# Side chain by side chain: a minibinder against a DUF4262 protein

The surface covered by this binder combines an exposed beta strand, helices bearing aromatic and charged side chains, and several loops, including both ends of the chain. It belongs to a DUF4262 domain-containing protein from Actinomycetota, and its partner is a 63-residue minibinder with three strands and a helix.

Target sequence: MLSPQEEAWLDQEDAHTAEIIRQHGVYIQSVGGDPSTKEAPFAYTVGLFGTHHPELAIVGLSTGNAGAVLNDVAARVRAGEVLVAGMVLGFGTDWPHRVLVEDVPNPGEIAFAANRYYQRPNEASVPLLQLTYDDRDGRFPTDDGYSNPDWVQPRPGDWRG

Starting binder: MARIRVYINISGDKVYYSYALISEDHRELLATPEIPADDPNRPEKFRKALEKLLKEARERYGV

All structures and binding effects here are computed, and it would take experiments to confirm them. Each round mutates the reference, meaning the best design so far, beginning with the starting binder. Mutations are always in the binder.

## Round 1: E28T

What happens when threonine replaces the binder's E28, a loop residue that rests against target F112 and forms a salt bridge with target R116? The variant comes out behind in the prediction. It cannot be placed reliably on the target, so its contacts are unknown. Threonine is short and neutral, and probably gives up the pairing with R116.

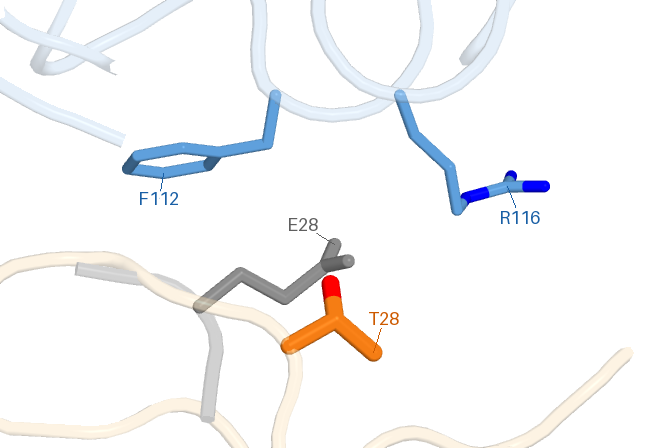
E28T beside target F112 and R116, with the old side chain in gray, the new one in orange and target residues in blue. Throughout, dashed lines are the polar contacts of just the one model drawn; some don't hold up in repeat predictions, and the text doesn't count them.

## Round 2: Y7L

Can leucine stand in for Y7, which lies on the binder's first strand against target Q29 and V31? In the prediction Y7L falls behind, with no dependable bound arrangement. Leucine is hydrophobic, but may cover this stretch of target strand less well than a broad, flat ring.

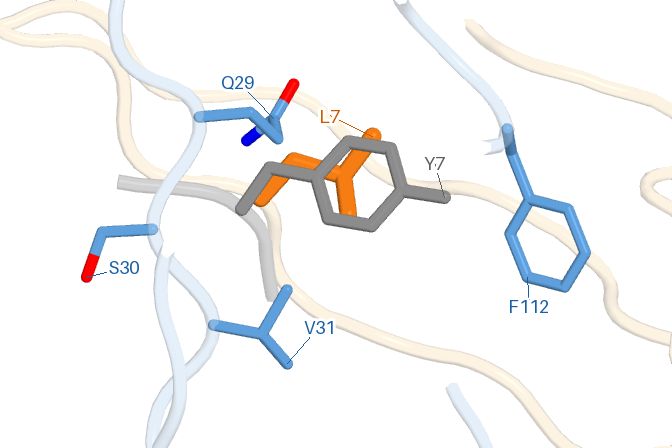
Y7L with target Q29, S30, V31 and F112.

## Round 3: R27W

The binder's loop residue R27 forms a salt bridge with target E123, so how does tryptophan fare there? It comes out behind in the prediction. The binder's position becomes uncertain, plausibly because a bulky, neutral ring cannot replace the attraction between opposite charges.

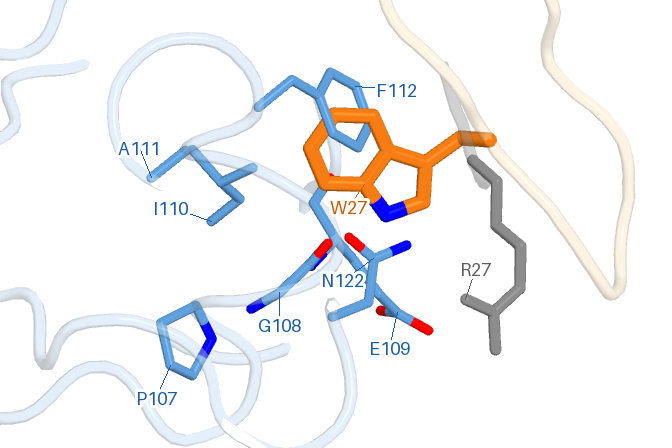
R27W overlaid on the reference pose, near target P107 through F112 and N122.

## Round 4: S11Y

What does tyrosine do in place of S11, a small first-strand residue touching target I20? This variant comes out far ahead in the prediction and becomes the reference.

Y11 lies against target T17, I20 and Y27 and hydrogen bonds to T17. The ring likely fills space that serine leaves open, burying enough surface to outweigh some losses: binder N9 loses its contacts with target Y27, and binder E34 its hydrogen bond to that residue.

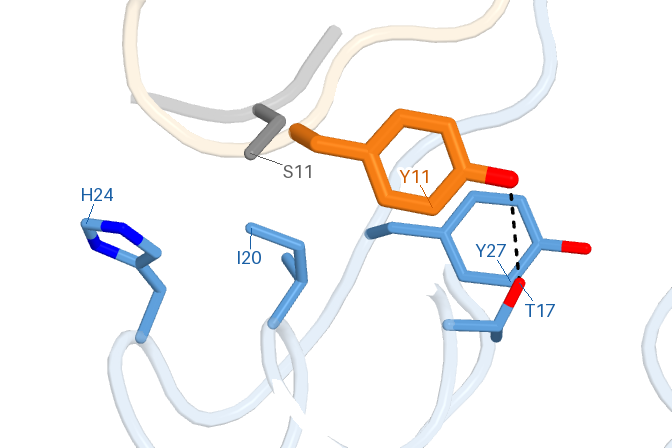
S11Y among target T17, I20, H24 and Y27.

## Round 5: Y7E

How does glutamate suit position 7, where the binder's tyrosine meets target Q29 and V31? The prediction puts Y7E far behind, without a trustworthy pose. Burying a charge beside valine is probably costly, and taken with Y7L, the result suggests that the tyrosine ring itself matters.

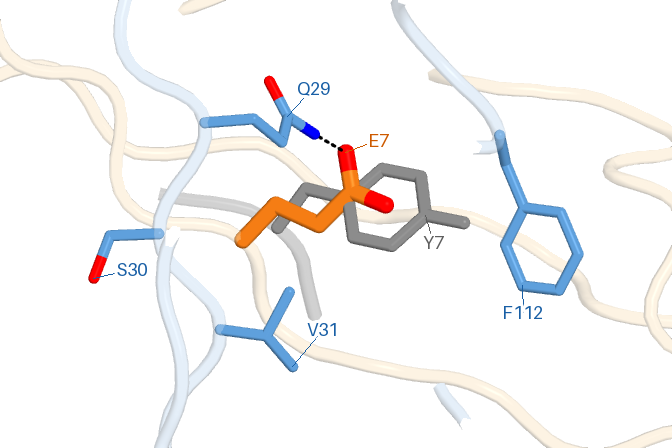
Y7E with target Q29, S30, V31 and F112.

## Round 6: R3E

In the reference, R3 on the binder's first strand pairs with target E39; what follows from reversing its charge? R3E ends up behind in the prediction. E3 makes no lasting target contact, and binder K52 loses a salt bridge with target E6. Fresh contacts from binder N9 and H26 apparently do not make up for placing an acid near another acid.

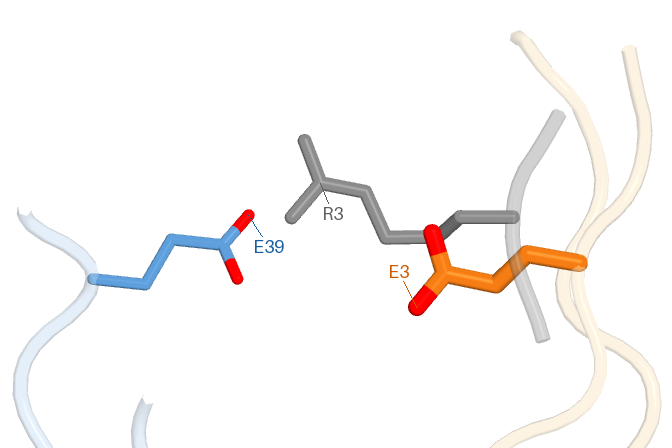
R3E and target E39.

## Round 7: I10R and Y16F

Binder I10, on the first strand, touches target I28 and shares a backbone hydrogen bond with it, while Y16, on the second, hydrogen bonds to target H16. What if they become arginine and phenylalanine? Together they come out behind in the prediction.

R10 only grazes target T63, and F16, lacking the hydroxyl, has no consistent partner. Either lost interaction could be responsible, since the mutations are not tested separately.

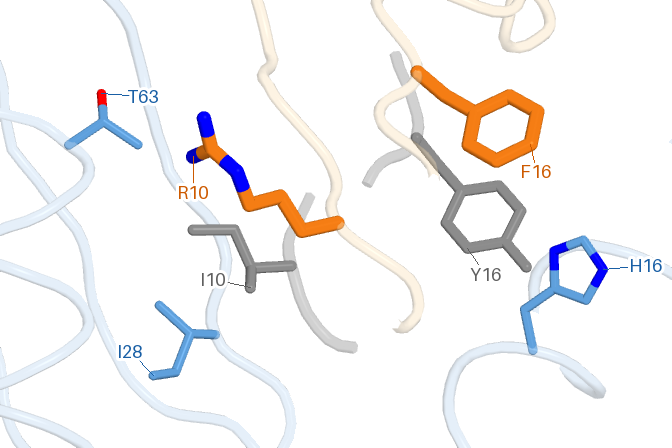
I10R and Y16F with target H16, I28 and T63.

## Round 8: I10P

Can proline take over from binder I10 in its backbone pairing and packing with target I28? The variant lands far behind in the prediction. P10 has no stable contact with the target, although binder V6 gains a backbone bond to target G32. Proline lacks an amide hydrogen and restricts the backbone, so it probably disrupts this end of the strand pairing.

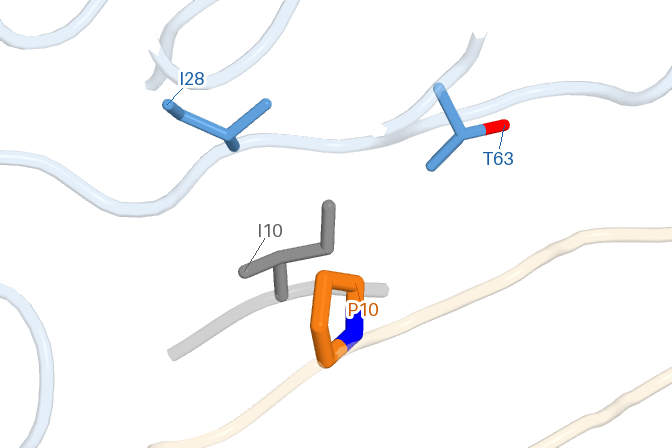
I10P with target I28 and T63.

## Round 9: H26S and R42F

Binder H26 sits in a loop against target E109 and R160, whereas R42, in the helix, has no regular target contact. How do serine and phenylalanine do in their places? The pair comes out ahead in the prediction, and both join S11Y in the reference.

S26 still touches E109 but no longer R160, and F42 stays off the target. Some packing elsewhere is lost too, so the contacts do not explain the gain. Serine might ease the loop's fit, or phenylalanine might help the fold, but neither can be credited alone.

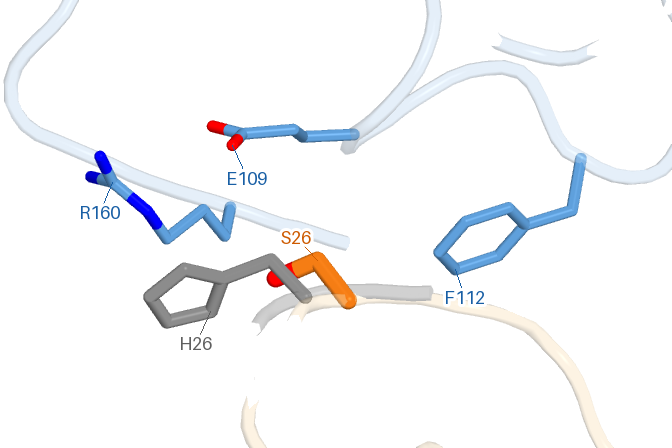
H26S with target E109, F112 and R160.

## Round 10: E28D and E34D

What is the effect of shortening two of the binder's loop glutamates to aspartate? E28 meets target F112 and R116, while E34 hydrogen bonds to target H16 and Y27 and, through its backbone, to the like-charged E13. The double mutant comes out far behind in the prediction and has no reliable placement. Charge is preserved, which suggests that reach or geometry matters at one or both sites.

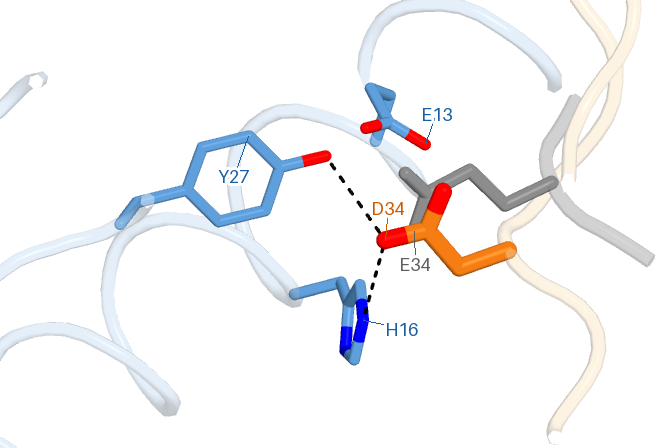
E34D with target E13, H16 and Y27.

## Round 11: P33F

P33, on the binder's third strand, rests against target W9, so how does phenylalanine compare? It trails far behind in the prediction, leaving no credible pose to inspect. Proline's compact ring often sits well on tryptophan, and a larger side chain may not fit here.

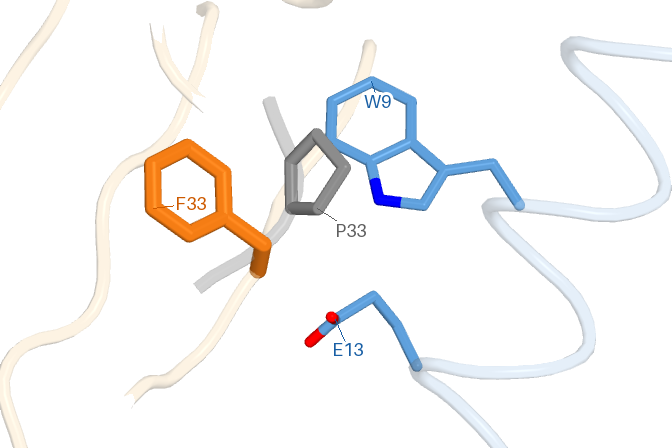
P33F beside target W9 and E13.

## Round 12: I8W

What does tryptophan change at I8, a first-strand binder residue whose backbone hydrogen bonds to target S30? The prediction places I8W far behind. W8 keeps the same bonds, so the contacts offer no explanation. The large ring may be hard to accommodate within the binder or at the edge of the interface.

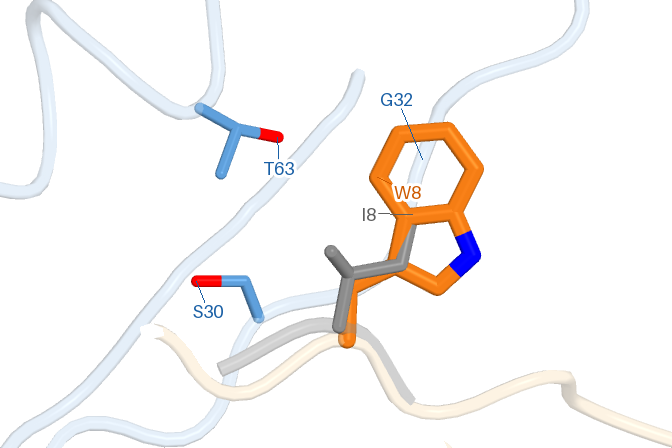
I8W with target S30, G32 and T63.

## Round 13: Y17F

Y17, on the binder's second strand, has no persistent contact with the target; does removing its hydroxyl matter? Y17F comes out far behind in the prediction. F17 also stays clear of the target, while binder N9 and K52 gain packing with target Y27 and W9, respectively. None of this accounts for the drop, though the hydroxyl could support the binder's own structure.

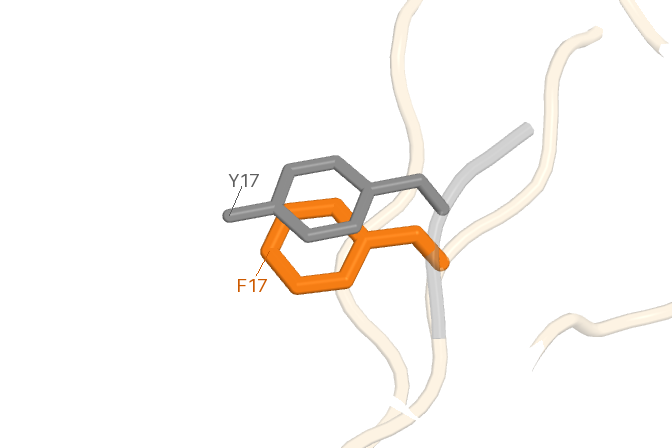
Y17F, with no target residue near enough to draw.

## Round 14: T32I

How does isoleucine fare in place of T32, a third-strand residue that just brushes target W9? It finishes far behind in the prediction. I32 touches W9 just as lightly, leaving the cause unclear. As with Y17F, a hydroxyl disappears, and it may have a role within the binder.

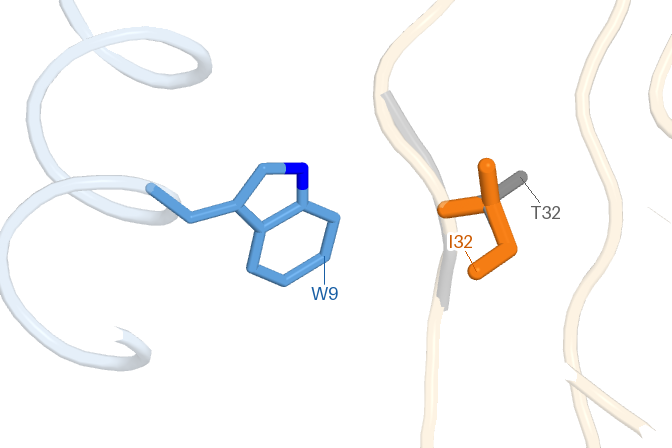
T32I near target W9.

## Round 15: P33M

Would flexible methionine suit the spot where binder P33 meets target W9? P33M comes out far behind in the prediction, and its bound position is unresolved. With a flexible chain faring like phenylalanine, proline's small size or its hold on the backbone seems more important than hydrophobicity alone.

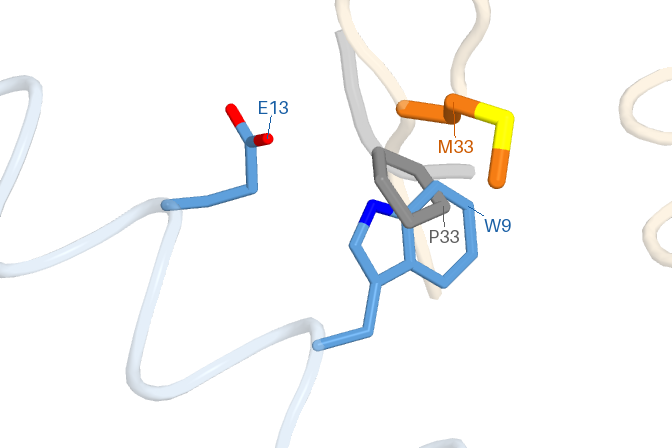
P33M beside target W9 and E13.

## Round 16: E28R and R60L

Binder E28 touches target F112 and pairs with R116, and R60 in the binder's helix pairs with target E6. What happens with arginine at 28 and leucine at 60? The prediction leaves this combination far behind, with no well-defined complex. R28 would presumably face a like charge, and L60 cannot form a salt bridge, but their shares of the loss cannot be separated.

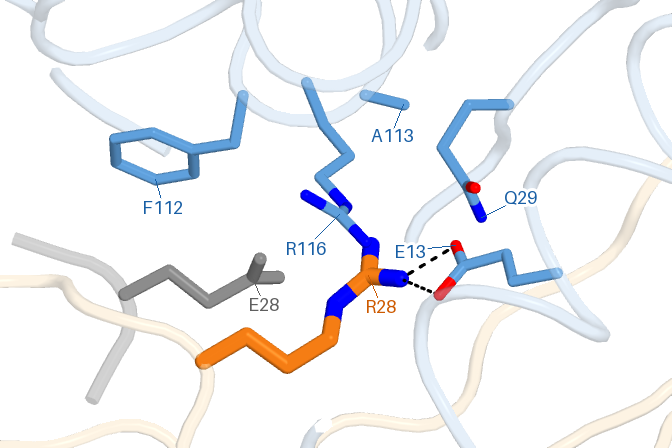
E28R with target E13, Q29, F112, A113 and R116.

## Round 17: A31I

What comes of enlarging A31, a third-strand binder residue against target W9, to isoleucine? A31I comes out ahead in the prediction and is carried into the reference.

I31 makes only glancing contact with target W9, L10 and R116. Farther away, binder R5 gains a salt bridge with target E39, binder R3 settles against target R160 despite their like charges, and binder E34 loses its backbone bond to target E13. Isoleucine favors strands, so it may steady the sheet or adjust how the binder sits; its own contacts explain little.

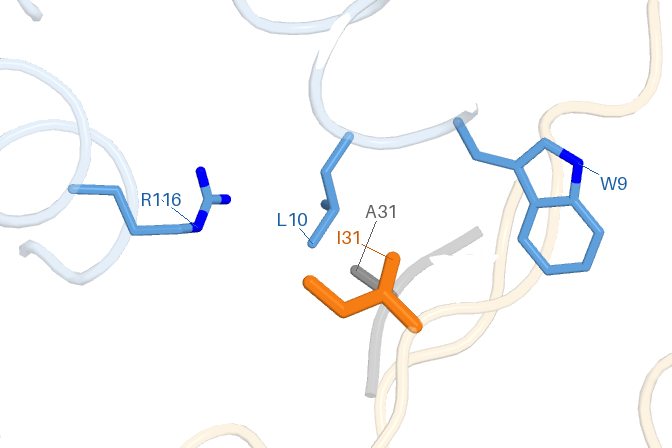
A31I with target W9, L10 and R116.

## Round 18: P33Y

With I31 now nearby, can tyrosine replace binder P33 against target W9? The variant falls far behind in the prediction and cannot be positioned with confidence. Like phenylalanine and methionine, tyrosine adds bulk and frees the backbone, either of which could upset the fit.

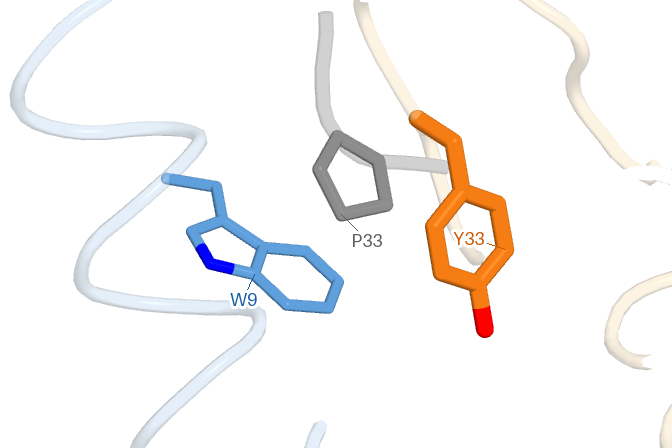
P33Y overlaid on the reference pose, beside target W9.

## The resulting design: S11Y, H26S, A31I and R42F

The best design overall is the reference from round 17. It comes out far ahead of the starting binder in the prediction, and its interface is modelled with confidence.

Final binder: MARIRVYINIYGDKVYYSYALISEDSRELLITPEIPADDPNFPEKFRKALEKLLKEARERYGV

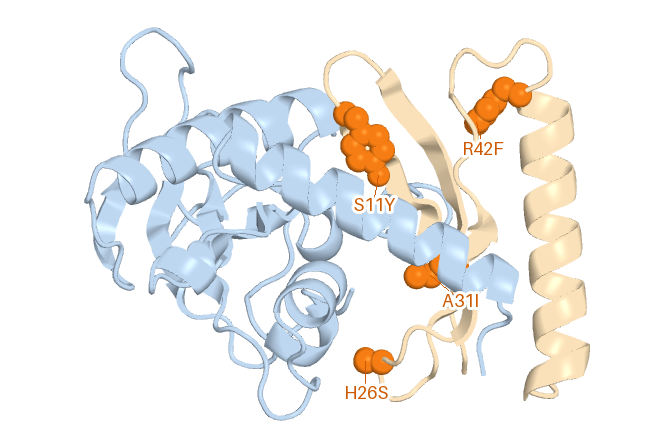
The whole final complex, with the target in pale blue, the binder in pale orange and the side chains that differ from the start as orange spheres.

## What this target wants from a binder

The predictions favor a first strand that pairs with the target's backbone, in the final model through binder V6 and I8 to target G32 and S30. Along that strand they prefer tyrosine at 7, over target V31, and at 11, against target H16, I20 and Y27. S11Y is the clearest single gain. Arginines at 3 and 5 reach the target's C-terminal G161, with R5 also pairing with target E39.

In the binder's loop, the favored pattern is complementary charge: R27 for target E123, and E28 for target R116, with binder I22, S26 and E28 gathered around target F112. Toward the target's N-terminus, proline at 33 is preferred against W9 over every replacement tried, and binder R60 pairs with target E6, though that bridge is never tested alone. Isoleucine at 31 is favored, as are S26 and F42 when introduced together.

The predictions argue against removing or reversing the paired charges, shortening E28 and E34 together, and placing leucine or glutamate at 7, tryptophan at 8, proline at 10 or a large side chain at 33. They also favor keeping Y17 and T32, a reminder that a residue with little or no target contact is not necessarily free to change.